# Reading an antibody interface with a ThsB TIR-like domain

The target is a Thoeris protein ThsB TIR-like domain-containing protein from Actinomycetes: MAKKVFLSFHYDGDVMRCQRIRNIGAIEEDREEVSAQKWETIKADGDQAIKNWIAKEMAGKDAVVVLVGGETASRKWVKHEIEKAWKDKVPLVGIRIHGMLDLNGNKGSYGEDPFSKVFDTDGKPLSTYIMLHNPSGPDSKAVYASIRDNFESWVGDAVKRSW

The starting binder is an antibody Fv: VH: QVQLQQSGTELMRPGASVKISCKAFGYTFTGYLMNWMKQRPGQGLDWIGYIFPKTGASTNNRKFKGKATLTVDRSSSTAYMELSSLTSEDSAVYYCARASLLTMSADYWGQGTLVTVSA VL: DIVLTQSPTYLAVSLGQRATISCRASESDEEEEPRDLHWYQQKPGQPPKLLIYRIKKLQSGIPARFSGSGSRTDFTLTINPVETDDVATYYCQQFLWFTVTFGSGTKLEIK

Structure prediction before any mutation:
């Protein structure tokens, strides 16, 4: 059965990698396509409007999947999405995607763990609890295939995690 | 009020080159891909390629490799397509269309530019 | 290379009836559930107009009598009921592995 997921990723750097992954059959991704004008309105209304949009899109999801490329850990809104999922007890899992090609046909950089940048109430980094998978393969299609073949299992393991 | 305004009709000789412009209005130019399509009279749509204005990265249909070159001018929010070594097979209407980076759905199209190549 | 074959090439439908347009992709072995399949309407002298994106999502401003369905290699655009404004050519479009492909087209007429 397809999993309803919220995909958290660095838009400018990883959108094409995300595009490939959101087409995996184990994923049900139903994010509303937001027009450029509507998005500019949301951004112009400030950070709270962006937070409200994230909350709406995350509601009812089985898990938040963080797609980790070279710059993902430094992104303010990726950090916010992780923090919100943790606070709301939404299952979290990470998948490194730098082995897939971008628009220029290049692999990405191995990035920092974004879960190491967020802390629980005891001061422990969330990387202590949250799996960040590092699929491998000789080329972009092999890395994609590894993600496709393991996606359901990885999300399923995250859903089973005790809080 | 998203709008894509293309340059006008081009009457060309075989062997020449032509550069078609597509000026974007009413949205963040660097937030979408710019797609280019060819349509010969009475024929279907043929994908030429797309370019991401933010980075300048482009991908062409291999059918148009060496034929079409895609560029952007971010300061004027304008995309360009240059067709080289024109033949009668290049006579067509050419469209630009903005496209979602996530889906490649094209929600706004230019009005089209007619290119006619005749001896 | 993926080829998108539409059927029928020409379709004549009475007003008020259902029109069904098929789009079939030639390949699916690299993608188990391709979902970036879109439908466009084109009237003579006009650019194409987006109707449906991601198989079944209705574009803003498009009447609900347009709907999409399908999976894997077989996709369908349904118009129900058909109105006179629907006389046009319809194209499917897929995006997969950095490649855009358009279908062969289906011309809808009112009989």
């Amino acid at each position: 059965m397809a999993k309803k997921v919220f995909l958290s990723f660095h838009y400018d750097g990883d959108v094409m990698r995300c595009q490939r992954i959101r087409n995996i059959g184990a994923i049900e991704e139903d994010r509303e396509e937001v027009s450029a004008q509507k998005w500019e309105t949301i951004k112009a209304d400030g950070d709270q409007a962006i937070k409200n949009w994230i909350a709406k899109e995350m509601a009812g999801k089985d898990a938040v999947v963080v797609l980790v490329g070279g710059e993902t850990a430094s992104r303010k809104w990726v950090k916010h999405e992780i923090e919100k999922a943790w606070k709301d007890k939404v299952p979290l899992v990470g998948i490194r995607i730098h082995g897939m090609l971008d628009l220029n046909g290049n692999k990405g950089s191995y990035g920092e763990d974004p879960f190491s940048k967020v802390f629980d109430t005891d001061g422990k980094p969330l990387s202590t609890y949250i799996m960040l998978h590092n699929p491998s393969g000789p080329d972009s299609k092999a890395v994609y295939a590894s993600i496709r073949d393991n996606f359901e299992s990885w999300v399923g393991d995250a859903v089973k995690r005790s809080w | 009020q998203v709008q894509l305004q293309q340059s006008g009709t081009e009457l060309m000789r075989p062997g020449a080159s032509v550069k078609i412009s597509c000026k974007a209005f009413g949205y963040t130019f660097t937030g979408y891909l710019m797609n280019w399509m060819k349509q010969r009279p009475g024929q279907g749509l043929d994908w030429i390629g797309y370019i991401f204005p933010k980075t300048g990265a482009s991908t062409n249909n291999r059918k148009f490799k060496g034929k079409a070159t895609l560029t952007v001018d971010r300061s004027s929010s304008t995309a360009y397509m240059e067709l080289s070594s024109l033949t009668s097979e290049d006579s067509a209407v050419y469209y630009c269309a903005r496209a979602s980076l996530l889906t490649m759905s094209a929600d706004y199209w230019g009005q089209g530019t007619l290119v006619t190549v005749s001896a | 290379d993926i080829v998108l074959t539409q059927s029928p090439t020409y379709l004549a439908v009475s007003l008020g009836q259902r029109a069904t347009i098929s789009c079939r992709a030639s390949e699916s072995d690299e993608e188990e559930e391709p979902r970036d399949l879109h439908w466009y309407q084109q009237k003579p002298g006009q650019p194409p107009k987006l109707l449906i994106y991601r198989i079944k999502k209705l574009q803003s401003g498009i009447p609900a009598r347009f709907s999409g369905s399908g999976s894997r290699t077989d996709f369908t655009l349904t118009i129900n009921p058909v109105e006179t404004d629907d006389v046009a050519t319809y194209y499917c479009q897929q995006f997969l592995w950095f490649t855009v492909t358009f279908g062969s087209g289906t011309k809808l007429e009112i009989k």

The site combines helical target residues, including Tyr11, Asp12, Met16, Gln19, Arg22 and Asn23, with loops bearing Ile27, Glu33 and Leu103. Numbering is sequential along each chain rather than following an antibody scheme. Every structure and effect described here is computed, not measured.

## Light-chain R35H

In CDR-L1, Arg35 hydrogen-bonds to target Asn23 through its backbone and to the backbone of target Ile27 through its side chain. Is the histidine variant better, worse or the same for predicted binding?

Far worse, with no reliable pose. Histidine is probably too short to reach Ile27. The starting design remains the running best.

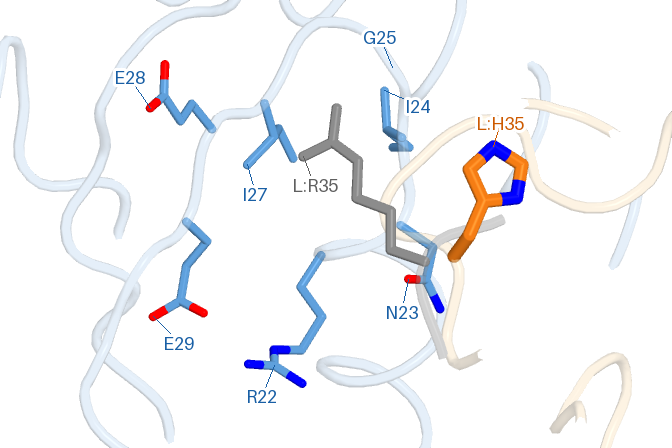
Light-chain R35H laid onto the earlier pose near target Asn23 and Ile27, with the old side chain gray, the new one orange and target residues blue. Only one of the repeated predictions is pictured each time, with dashes for its possible hydrogen bonds; the description keeps to bonds found in a majority of the models.

## Heavy-chain Y50K

Tyr50 in CDR-H2 rests against target Leu103. If the running best acquires lysine here, which way does predicted binding move?

Sharply downward, so the change is dropped. The complex cannot be placed with confidence, perhaps because a flexible, charged side chain is a poor partner for leucine.

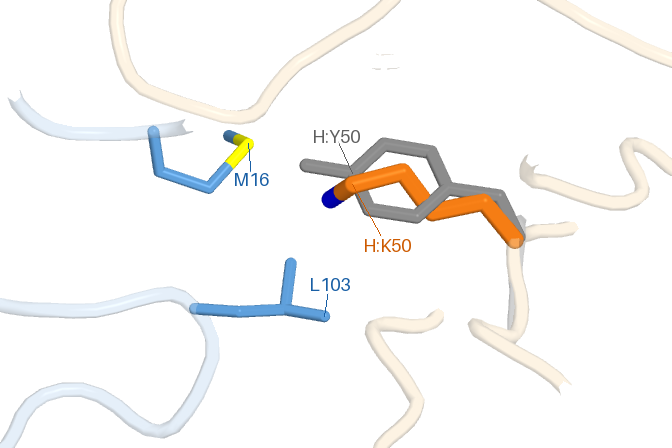
Heavy-chain Y50K beside target Met16 and Leu103.

## Light-chain F95S

Phe95 in CDR-L3 lies against target Met16 and Gln19. Does serine leave the target more firmly bound in the model?

No, far less firmly, and no dependable pose emerges. Small, polar serine likely leaves a gap that needs hydrophobic bulk. Phe95 stays.

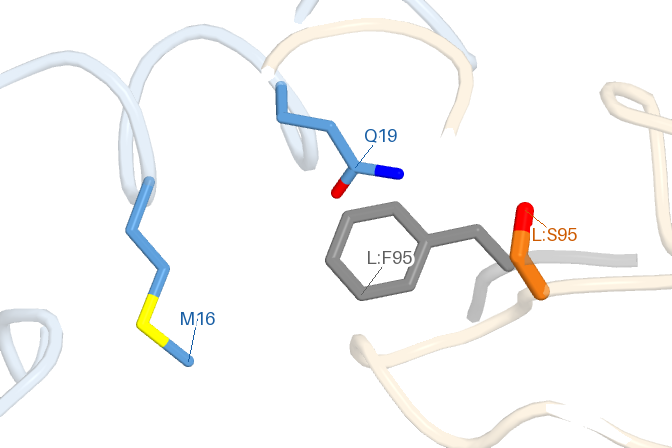
Light-chain F95S with target Met16 and Gln19.

## Light-chain R35M

Methionine now replaces Arg35, the partner of target Asn23 and Ile27. How is this variant predicted to fare against the running best?

Much worse, with its placement uncertain, so Arg35 stays. Methionine is long but cannot donate a side-chain hydrogen bond. Taken with histidine, this suggests the position needs both reach and a donor, and perhaps positive charge.

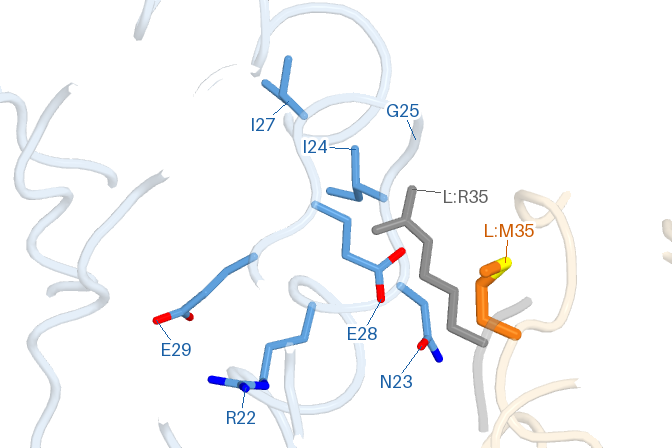
Light-chain R35M near target Asn23, Ile27 and Glu29.

## Heavy-chain L101P

Leu101 in CDR-H3 contacts target Val15. Is proline expected to be better, worse or the same?

Better, and this becomes the running best. Pro101 keeps Val15 and takes over target Tyr11 from heavy-chain Leu102, while the backbone of heavy-chain Gly31 gains a hydrogen bond to Tyr11. Proline restricts the backbone and may hold the loop in a shape that suits this patch.

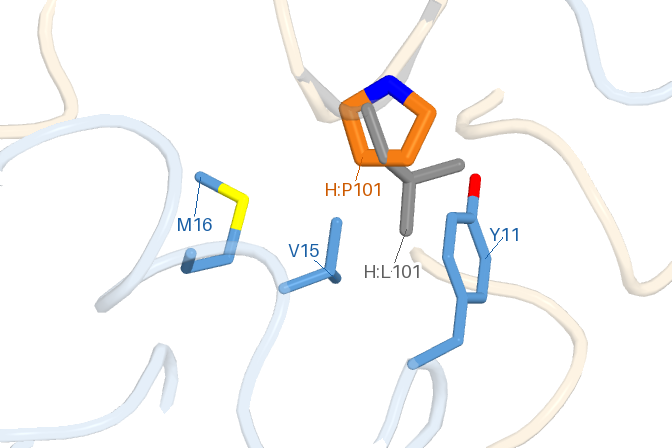
Heavy-chain L101P with target Tyr11, Val15 and Met16.

## Light-chain E31R and L96F

Glu31 in CDR-L1 only grazes target Arg148, as Leu96 in CDR-L3 does target Arg20. With arginine and phenylalanine in their places, where does predicted binding go?

Upward, and both are carried forward. Arg31 forms a salt bridge with target Asp149 and a backbone hydrogen bond with target Gly25, and lies against Arg148 despite their like charges. Phe96 meets target Asn23, and light-chain Glu32 gains a salt bridge to Arg148. New charge pairing and added packing could each contribute; neither change is tested alone.

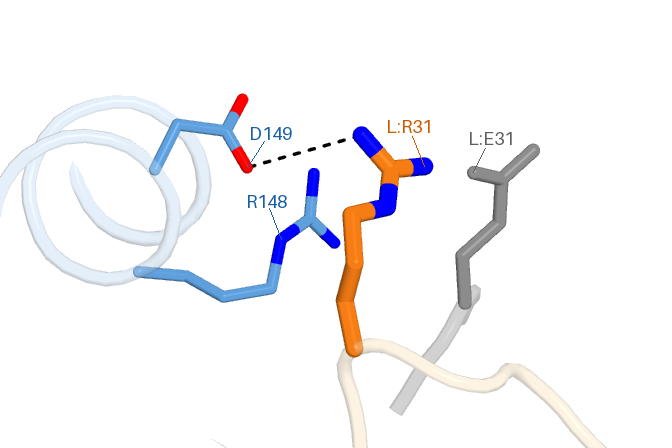
Light-chain E31R beside target Arg148 and Asp149.

## Heavy-chain S100M

In the running best, Ser100 of CDR-H3 has no consistent contact with the target. Would methionine give a firmer predicted hold?

No, about as firm, so serine stays. Met100 reaches target Glu33 and Ser35, but the bond from heavy-chain Gly31 to target Tyr11 disappears. Gain and loss may cancel.

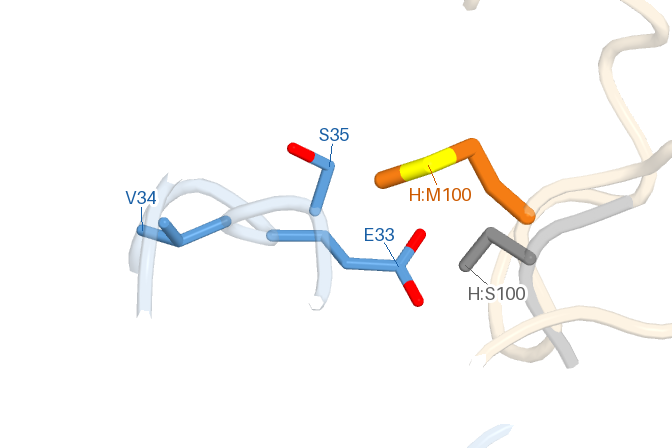
Heavy-chain S100M with target Glu33, Val34 and Ser35.

## Heavy-chain L102A

Leu102 in CDR-H3 nestles against target Phe9, Val15 and Cys18. How does alanine fare in the prediction?

It fares worse and is set aside. Ala102 merely brushes its neighbours, and heavy-chain Gly31 and Pro101 lose their contacts with target Tyr11. Leucine probably fills a hydrophobic hollow and steadies the loop around it.

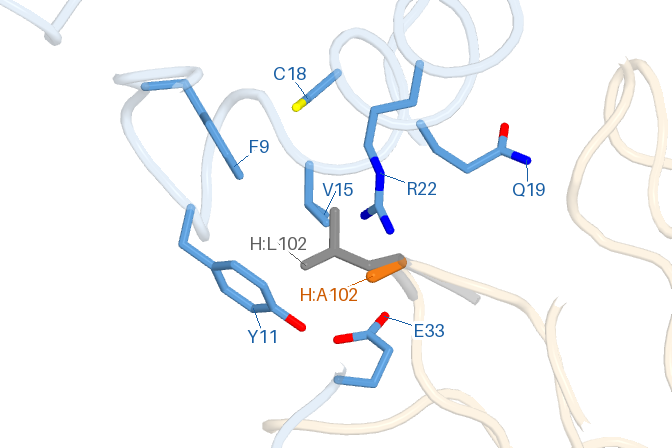
Heavy-chain L102A among target Phe9, Val15, Cys18 and Arg22.

## Heavy-chain F52Y and K54R

In CDR-H2, Phe52 lightly touches target Asp12 and Leu103, while Lys54 makes a salt bridge with Asp12. Is this pair of changes predicted to be better, worse or the same?

About the same, and neither is kept. Arg54 preserves the salt bridge and Tyr52 settles against Leu103, but heavy-chain Gly31 loses its bond to target Tyr11. These conservative swaps seem largely to reproduce the existing chemistry.

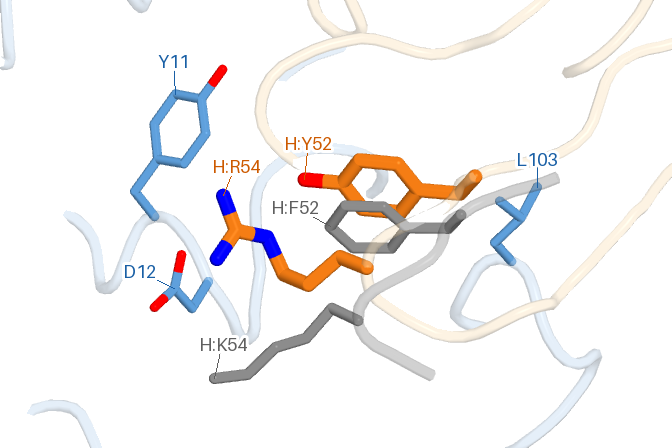
Heavy-chain F52Y and K54R near target Tyr11, Asp12 and Leu103.

## Heavy-chain Y32V, A57G and Y108G, with light-chain F95L

On the heavy chain, Tyr32 in CDR-H1 contacts target Ala36, Ala57 in CDR-H2 contacts target Leu103, and Tyr108 in CDR-H3 hydrogen-bonds to target Gln37. Light-chain Phe95 covers target Met16 and Gln19. If all four shrink, which way does predicted binding move?

Upward, giving a new running best with all four. The heavy-chain replacements make little or no contact, Leu95 retains Gln19, and light-chain Glu32 gains a salt bridge to target Arg20. The contacts do not clearly explain the gain, and no single change can be credited. In this company, position 95 manages without an aromatic ring.

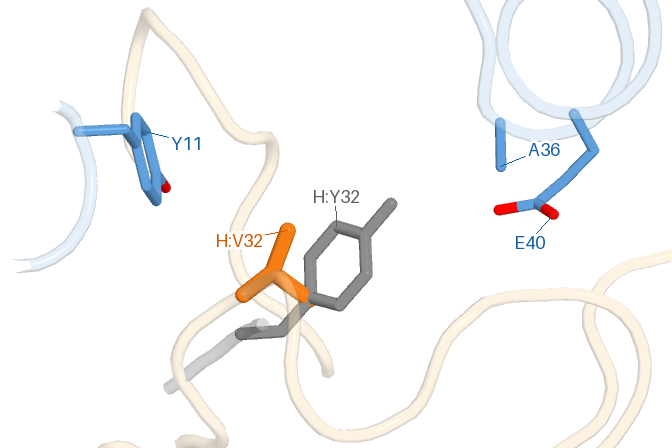
Heavy-chain Y32V with target Tyr11, Ala36 and Glu40.

## Heavy-chain T103S

Thr103 in CDR-H3 presses against target Glu33 and hydrogen-bonds to it through both backbone and side chain. Does serine leave the target more firmly bound in the model?

Yes, and it joins the running best. Ser103 keeps both bonds, while heavy-chain Leu102 gains contact with target Phe9. Removing the methyl group may let the loop seat more comfortably without sacrificing the hydroxyl.

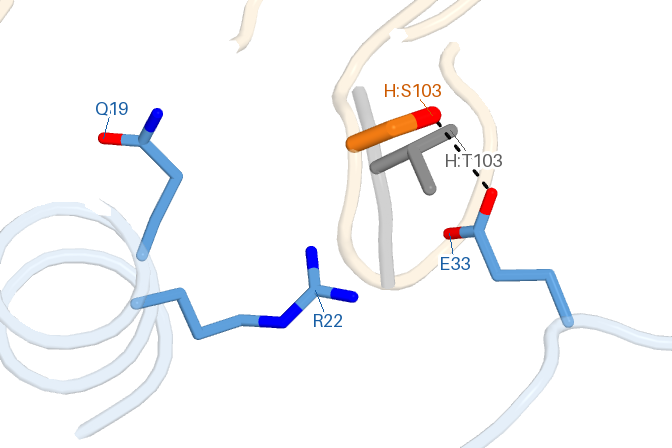
Heavy-chain T103S with target Gln19, Arg22 and Glu33.

## Heavy-chain L33F and K54R

Leu33 in CDR-H1 just reaches target Met16, and Lys54 pairs with target Asp12. How are phenylalanine and arginine together expected to fare?

Worse, so both are dropped. Phe33 contacts Met16 and target Leu103, and Arg54 keeps the salt bridge, but heavy-chain Thr28 loses hydrogen bonds to target Glu40 and Lys43. The larger ring may displace CDR-H1, though its effect is not isolated.

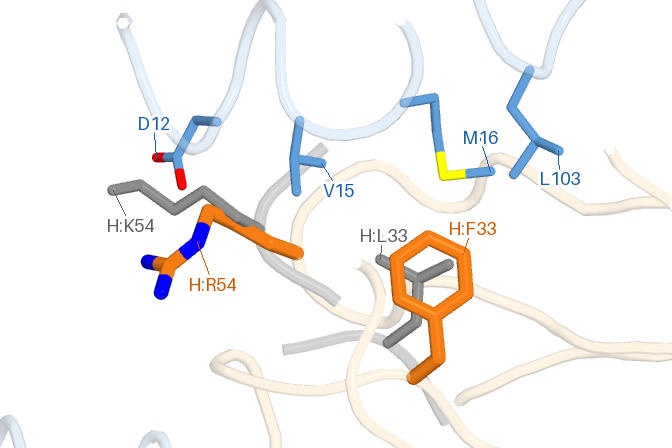
Heavy-chain L33F and K54R near target Asp12, Met16 and Leu103.

## Heavy-chain S100M

In the present running best, Ser100 hydrogen-bonds to target Glu33. Is methionine predicted to be better, worse or the same in this setting?

Worse, and serine is retained. Met100 again lies against target Glu33 and Ser35, but the hydrogen bond is gone, as are those from heavy-chain Pro101 to target Tyr11 and heavy-chain Thr59 to target Leu103. The earlier swap probably cost less because serine had no steady bond to lose.

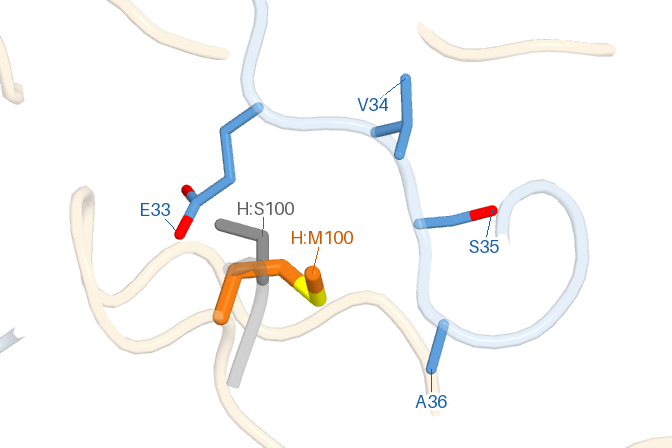
Heavy-chain S100M beside target Glu33, Ser35 and Ala36.

## Heavy-chain V32D and F52Y

Val32 skims target Tyr11, while Phe52 sits against target Tyr11 and Asp12. If the running best acquires aspartate and tyrosine, where does predicted binding go?

Downward, and neither is kept. Asp32 makes only faint contact, and Tyr52 shifts to target Val15. Heavy-chain Thr59, Pro101 and Leu102 lose hydrogen bonds to target Leu103, Tyr11 and Glu33, respectively. Either change might have disturbed the loops' register.

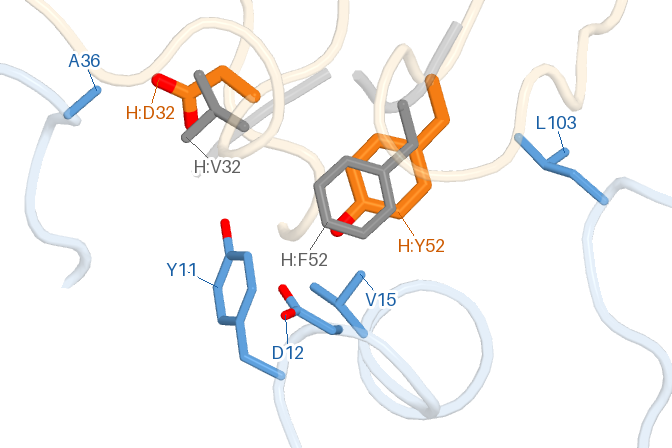
Heavy-chain F52Y and V32D near target Tyr11, Asp12, Val15 and Ala36.

## The resulting design

The overall best carries heavy-chain Y32V, A57G, L101P, T103S and Y108G, and light-chain E31R, F95L and L96F. It has a confidently modelled interface and is predicted to bind far better than the start.

Its sequence is: VH: QVQLQQSGTELMRPGASVKISCKAFGYTFTGVLMNWMKQRPGQGLDWIGYIFPKTGGSTNNRKFKGKATLTVDRSSSTAYMELSSLTSEDSAVYYCARASPLSMSADGWGQGTLVTVSA VL: DIVLTQSPTYLAVSLGQRATISCRASESDEREEPRDLHWYQQKPGQPPKLLIYRIKKLQSGIPARFSGSGSRTDFTLTINPVETDDVATYYCQQLFWFTVTFGSGTKLEIK

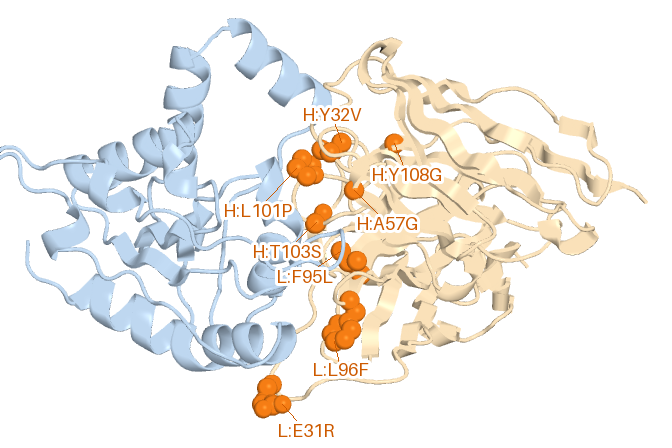
The whole final complex, with the target pale blue, the binder pale orange and side chains that differ from the start as orange spheres.

## What this target wants

The predictions favor a closely fitted heavy-chain CDR-H3: rigid Pro101 against target Tyr11, hydrophobic Leu102 beside target Phe9, and small hydroxyl side chains at 100 and 103 for target Glu33. Nearby, they favor aromatic heavy-chain Tyr50 on target Leu103 and a positive charge at heavy-chain 54 for target Asp12.

On the light chain, they favor Arg35 reaching the backbone of target Ile27 and a sizeable hydrophobic residue at 95 over target Gln19. Light-chain Glu32 pairs with target Arg20 and Arg148, while Trp97 and Phe98 cover target Tyr144 and Met16, respectively, though these three are never varied.

The predictions argue against histidine or methionine at light-chain 35, serine at light-chain 95, lysine at heavy-chain 50 and alanine at heavy-chain 102. They also discourage adding bulk where it costs existing hydrogen bonds.